# Side-chain edits in a minibinder against a Chitinophaga sigma factor

The target is an RNA polymerase sigma-70 factor of the ECF subfamily from Chitinophaga, or possibly one domain of it. The site is mostly helical, with hydrophobic side chains interspersed with polar and charged ones.

Target sequence: MNSANIKEWQQQIARYGSEQAFSELFRHFYDRLLRFSLQYVQSREAAEEIVSDVFVKIWNRREALEAVNNLEVYLFIAVRNRSLNYLEQYSALRITPLTDNGIAQLTNPIDPERTMEWKEVLFKMDQEVDRLPDQCRKVFKLIKEEGFKYKEVAAILNISPRTVETQLFRAMRRLNEAIGPYLQELMMKR

Starting minibinder: MKREEFDELLDLTQKYYMKAEDEEELKEYKEAIVKEFHKKTGISEKELRKMVDELFELFDEWFK

Predicted starting complex, target first:
């Protein structure tokens, strides 16, 4: 699935009440929105409820979708807002124990020796992302994992585009400090 | 290549990789990085192109 289909689904849902287009939209966004909600809430069950509630609201107000300029950004904003409301009810002091997919992807199905070293670099980069300060990590993940542009990330997180830029540069600097020496050694061997 | 020079190349390459919107821009940025760094360091353009290509491949794998 790619983002070109989102406009078509949006129109079919808003204009014709298409349940099929809604199902496609749901399948396209569900895991992405779940991962994003997990950046805020401790419980996978809570994150699933939050994302489900957002989709129920979308369906119930589906005619209004016609006016939404960027549905992808809209959905992420809705999930963030719902996640923050959840945290206000259940205390933000809780530690988030769920890390279902943050560091699981070390391997590739068939790896030559050089591919193995490359995968180690990628794993180290992902580990450093998970150690970033919360806002820094959220900015970086929205850009890296979801492909959002700076203004879109700013809208999603309710921060200025300048803050997005600053947080991104901070993340990149930390990554370079962590992997630079190792990466240089690997590349200079060739 | 000195550690400081590599760190600067890595930073610059990451910056332009994140800035590019398509492969045509990436090719233009690659040449700009190579020429800028050759001028600063004297390292051959051939070696710099190889390094930038490898960094782009790493970022392609990571940012996909």
């Amino acid at each position: 699935m790619n983002s070109a289909n989102i406009k078509e689904w949006q129109q079919q849902i808003a204009r014709y009440g298409s349940e099929q287009a809604f199902s496609e939209l749901f399948r396209h966004f569900y895991d992405r929105l779940l991962r994003f909600s997990l950046q805020y809430v401790q419980s996978r069950e809570a994150a699933e409820e939050i994302v489900s509630d957002v989709f129920v609201k979308i369906w119930n107000r589906r005619e209004a979708l016609e006016a939404v300029n960027n549905l992808e950004v809209y959905l992420f904003i809705a999930v963030r807002n719902r996640s923050l409301n959840y945290l206000e009810q259940y205390s933000a002091l809780r530690i988030t124990p769920l890390t279902d997919n943050g560091i699981a992807q070390l391997t590739n199905p068939i790896d030559p020796e050089r591919t193995m070293e490359w995968k180690e670099v990628l794993f180290k980069m992902d580990q450093e992302v998970d150690r970033l300060p919360d806002q820094c990590r959220k900015v970086f993940k929205l850009i890296k994992e979801e492909g959002f542009k700076y203004k879109e990330v700013a809208a999603i997180l309710n921060i200025s585009p300048r803050t997005v830029e600053t947080q991104l540069f901070r993340a990149m600097r930390r990554l370079n400090e962590a992997i630079g020496p190792y990466l240089q050694e690997l590349m200079m061997k060739r | 290549m000195k550690r400081e020079e590599f760190d600067e190349l890595l930073d610059l390459t990451q910056k332009y990789y994140m800035k590019a919107e398509d492969e045509e821009e990436l090719k233009e940025y690659k040449e700009a990085i190579v020429k800028e760094f050759h001028k600063k360091t004297g390292i051959s353009e051939k070696e710099l192109r190889k390094m930038v290509d490898e960094l782009f491949e790493l970022f392609d794998e990571w940012f996909k």

The 64-residue binder meets the site mainly through helices 1 and 3. Residue numbers up to 64 refer to the binder, and those above 100 to the target. All structures and outcomes here are computed, not measured. Each candidate is made from the best design so far, the incumbent, and compared with it.

## 1. M51F and F63A

Both edits lie in helix 3, where M51 rests against target M187 and M188, and F63 against F140 and K144. The calculation disfavors the candidate, and the starting design stays. No reliable pose emerges. Alanine may leave F140 uncovered, or a rigid ring may fit poorly where methionine could bend.

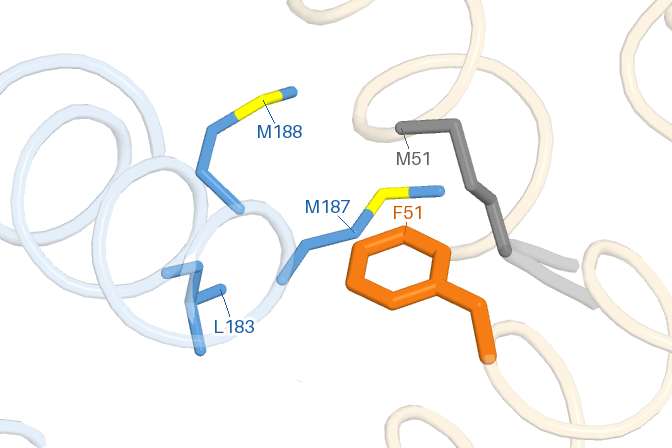
M51F near target L183, M187 and M188, with the old side chain gray, the new one orange and target residues blue. These views use one predicted model apiece and draw its polar contacts as dashes; the text counts only contacts that most of the models share.

## 2. M1H and L58R

The backbone of M1, in the N-terminal loop, hydrogen-bonds to target Q184. L58 in helix 3 sits among W118, V121, L122, M125 and L183. The result is a large predicted loss, and the edits are dropped. The binder cannot be placed with confidence. Arginine is the likelier cause, since burying a charge among hydrophobic residues is costly, whereas a backbone bond need not depend on the side chain.

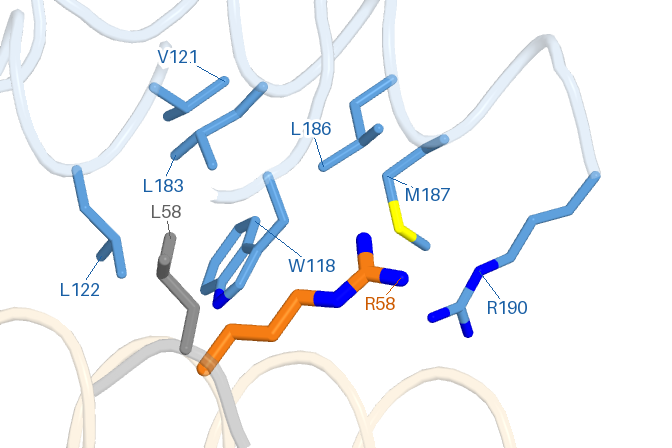
L58R with target W118, V121, L122 and L183.

## 3. D11E and W62H

D11 in helix 1 hydrogen-bonds to target N176. W62 in helix 3 contacts L122, M125, V129, F140, K144 and L175, and hydrogen-bonds to D126. The modelled interface deteriorates, so the incumbent stands. The pose is too uncertain to assign contacts. Histidine is plausibly too small and polar for this largely hydrophobic pocket, though the longer acid at 11 may also matter.

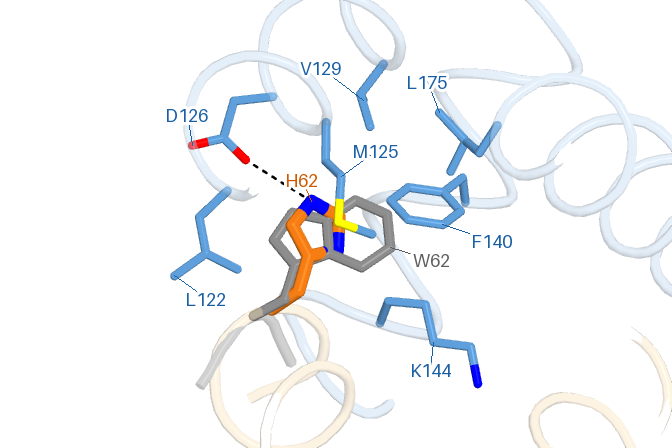
W62H among target L122, M125, D126, F140 and K144.

## 4. Q14F and W62F

Q14 in helix 1 lies against target M172 and hydrogen-bonds to N176, while W62 occupies the pocket beside D126. The candidate is favored by the calculation and becomes the incumbent. F14 contacts F140 and M172, and F62 contacts L122, M125, D126, F140 and K144. The old hydrogen bonds are gone, which suggests that nonpolar packing around F140 and M172 more than compensates. Neither edit can be credited alone.

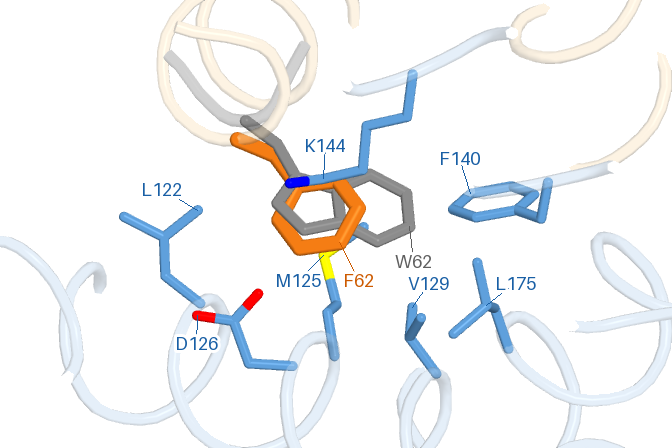
W62F among target L122, M125, D126, F140 and K144.

## 5. D7L and F59Y

D7 in helix 1 has no consistent target contact, and F59 in helix 3 touches target M125. The modelled interface improves, and both edits are carried forward. Y59 keeps M125, reaches M172 and hydrogen-bonds to N176, while L7 only grazes N176, E177 and G180. Elsewhere, R3 loses its hydrogen bond to Q184, and L55 its contact with L183. The tyrosine hydroxyl may replace the partner that N176 lost with Q14, although a contribution from D7L cannot be excluded.

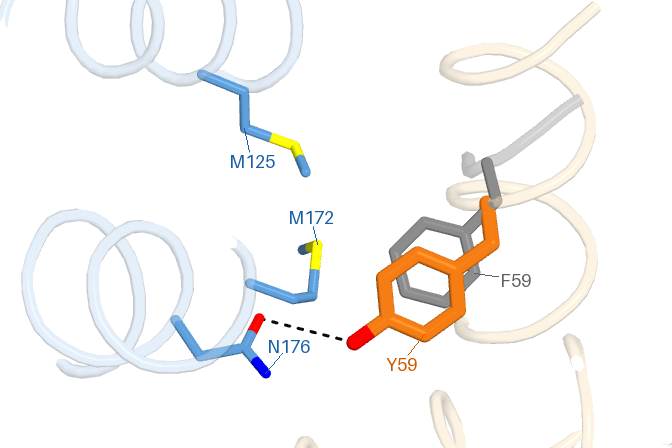
F59Y beside target M125, M172 and N176.

## 6. F6M and E61P

F6 in helix 1 covers target G180, L183, Q184 and M187, and E61 in helix 3 leans on L122. The calculation strongly disfavors the pair, which is discarded. No dependable complex is obtained. Proline lacks the amide hydrogen needed for helical bonding and may distort the turn that carries F62. Methionine may also cover the surface near G180 less well than a flat ring.

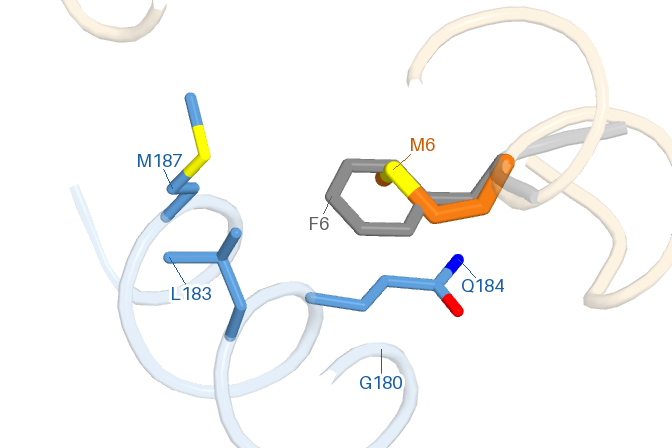
F6M, overlaid on the earlier design's pose, with target G180, L183, Q184 and M187.

## 7. L10M and F63M

L10 in helix 1 contacts target N176 and L183, and F63 in helix 3 now contacts F140, K144 and M172. The edits bring a predicted gain and give a new incumbent. M10 lies along N176, I179 and G180, and M63 retains F140 and K144. F62 picks up M172, while M51 leaves M187. Flexible methionines may let the helices settle more closely onto the target, but their separate effects are unresolved.

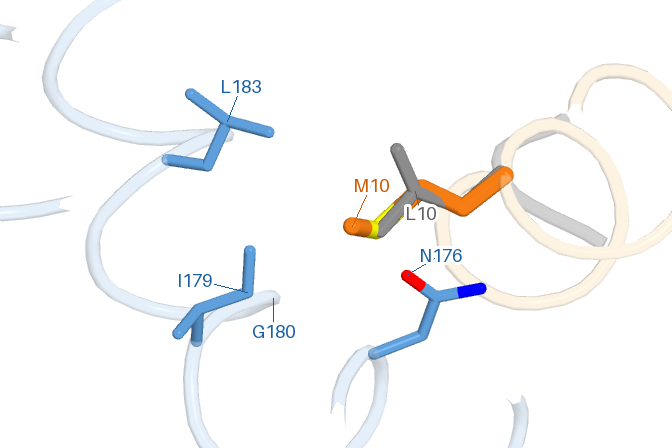
L10M with target N176, I179, G180 and L183.

## 8. D11L and F62Y

In the incumbent, D11 forms a salt bridge with target R173 and a hydrogen bond to N176. F62 contacts L122, M125, D126, F140, K144, M172 and L175, and its backbone bonds to K144. This candidate is a predicted loss and is set aside. L11 trades the polar bonds for packing against F169, M172 and R173. Y62 hydrogen-bonds to D126 but loses M172 and L175, and Y59 loses M125. The hydroxyl may draw the ring away from its hydrophobic partners, and N176 may miss its bond to position 11.

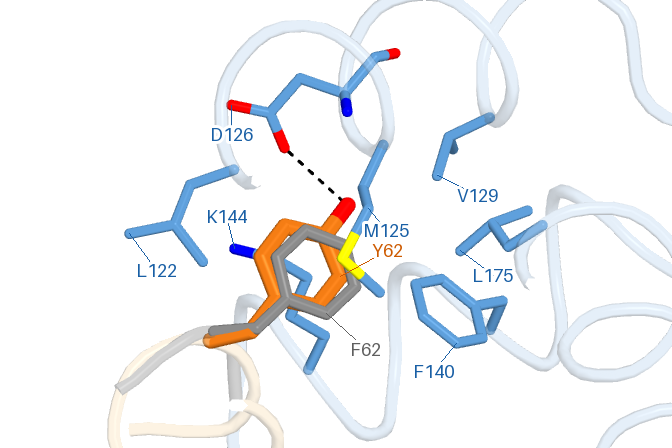
F62Y among target M125, D126, F140, K144 and L175.

## 9. E54G and F62I

E54 in helix 3 touches target M187, and F62 fills the pocket around M125 and F140. The modelled interface deteriorates sharply, and neither edit is kept. I62 reaches only M125 and F140, and G54 scarcely meets W118 and M187. L58 loses L122 and M125, and Y59 also loses M125. A smaller, branched side chain probably underfills the pocket, while glycine may loosen the helix.

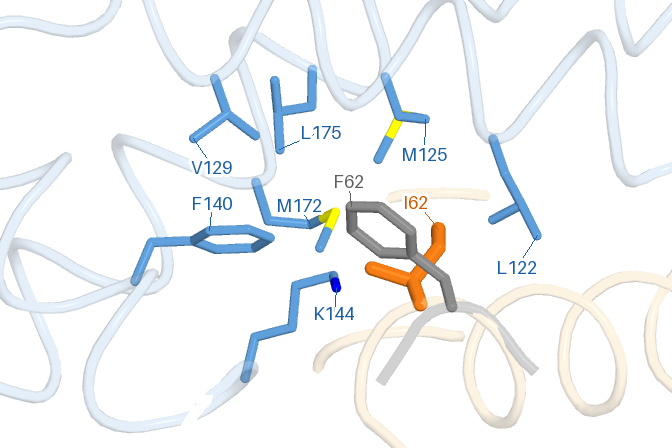
F62I with target L122, M125, F140, M172 and L175.

## 10. D11N and E54A

These edits remove the charges of D11, which bonds to target R173 and N176, and E54, which rests on M187. The prediction is essentially unchanged, and the incumbent remains. N11 keeps the N176 hydrogen bond and touches R173 without a salt bridge. A54 still meets M187, and M51 regains it. Neither charge appears essential.

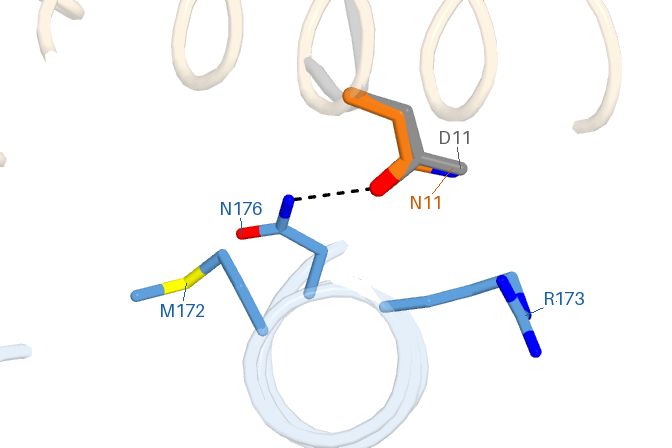
D11N beside target M172, R173 and N176.

## 11. R3Q and D11N

Both edits are in helix 1, where R3 contacts target P181 and D11 engages R173 and N176. The calculation finds little difference, so the incumbent is retained. Q3 keeps P181, and N11 again bonds to N176. L7 gains contact with N176 and E61 a hydrogen bond to W118, while E54 loses M187. The salt bridge again looks dispensable when the N176 bond survives.

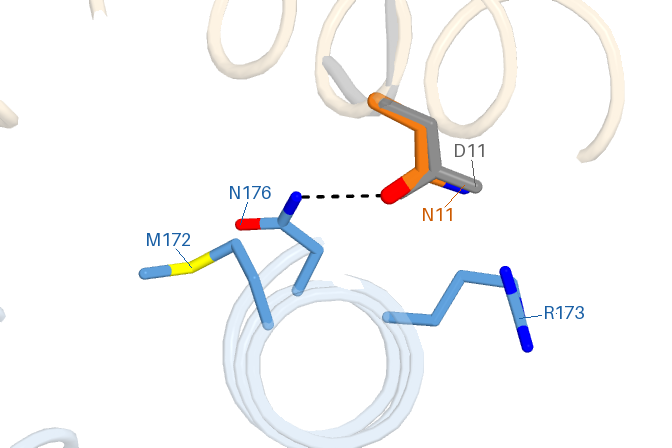
D11N in this candidate, with target M172, R173 and N176.

## 12. R3V and E54D

R3, against target P181, and E54, against M187, both receive shorter side chains. The modelled interface holds about level, and the edits are not adopted. V3 only brushes P181 and Q184, D54 keeps M187, and M51 returns to it. These positions seem peripheral enough to accept varied side chains.

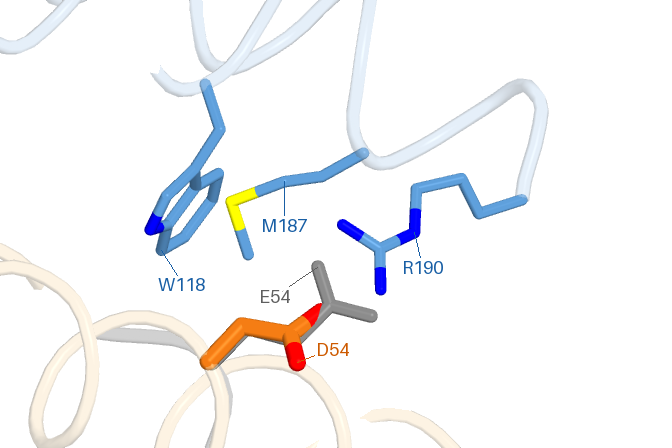
E54D near target W118, M187 and R190.

## 13. F6I and L58Y

F6 lies over target G180, L183, Q184 and M187, and L58 sits against W118, V121, L122 and M125. A large predicted loss follows, leaving the incumbent in place. The model yields no trustworthy arrangement of the chains. Tyrosine may be too bulky or polar for the leucine's space, and isoleucine may not replace the ring at 6. As in candidates 2 and 6, neither position is tested alone.

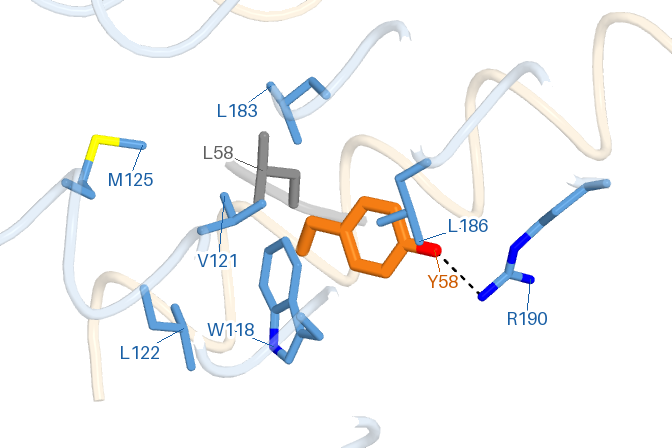
L58Y among target W118, V121, L122, M125 and L183.

## 14. M18E and S44P

M18 in helix 1 makes only light contact with target I143, Y150 and L168, and S44 lies in a loop without lasting target contact. The candidate is strongly disfavored by the calculation and is dropped. E18 grazes I143 and Y150, and P44 stays out of the interface. F14 gains N176 but loses L168 and F169, Y59 loses M125, and M51 gains M187. The edited residues' own contacts do not explain so large a loss. A charge near hydrophobic residues, or a stiffened loop, may shift the helices.

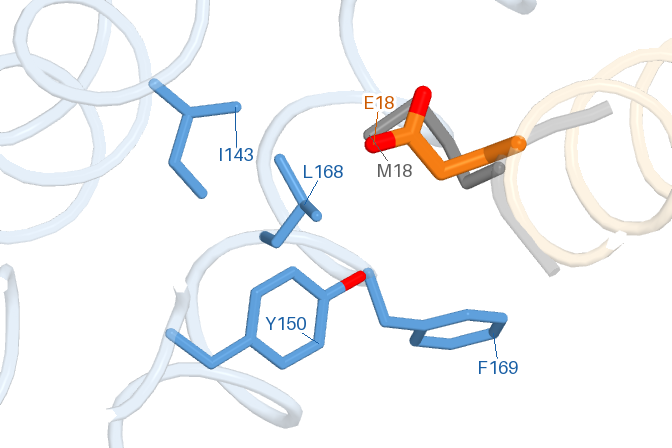
M18E near target I143, Y150, L168 and F169.

## 15. K2N and F14N

K2 in the N-terminal loop skims target Q184, and F14 in helix 1 covers L168, F169 and M172. The modelled interface deteriorates greatly, so the incumbent stands. N2 skims Q184 as before, but N14 keeps only M172. F62 loses M172, although M18 reaches that residue, L58 reaches L183, and the M10 backbone bonds to N176. Lost aromatic cover over L168 and F169 is the likeliest explanation.

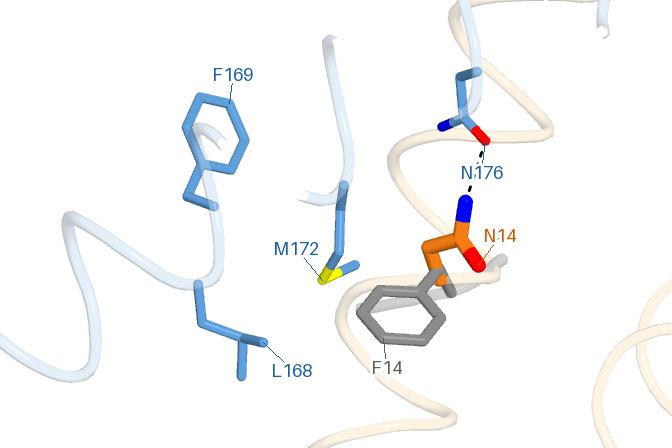
F14N with target L168, F169, M172 and N176.

## The resulting design

The best design is candidate 7, which carries D7L, L10M, Q14F, F59Y, W62F and F63M. The calculation strongly favors it over the start and models its interface with confidence.

Final sequence: MKREEFLELMDLTFKYYMKAEDEEELKEYKEAIVKEFHKKTGISEKELRKMVDELFELYDEFMK

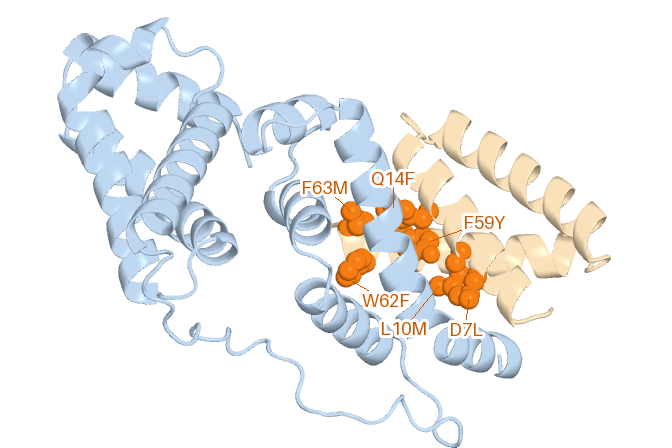
The whole final complex, with the target pale blue, the binder pale orange and side chains that differ from the start as orange spheres.

## What the target wants

The predictions favor a broad hydrophobic face on helices 1 and 3. On helix 1, this means a ring at 6 over target G180 and L183, a flexible nonpolar chain at 10 beside I179, and a ring at 14 over L168, F169 and M172. On helix 3, it means leucine at 58 against W118 to M125, phenylalanine at 62 in the pocket around F140, and methionine at 63 beside it. Target N176 is suited by hydrogen-bond partners, namely tyrosine at 59 and aspartate or asparagine at 11. Positions 3 and 54 tolerate several side chains.

Because the edits come in pairs, each caution is an inference. The predictions argue against charge or extra bulk at 58, histidine, tyrosine or isoleucine at 62, alanine at 63, and removal of the rings at 6 and 14. They also disfavor candidates with an acid at 18, proline in the loop at 44, or glycine or proline in helix 3.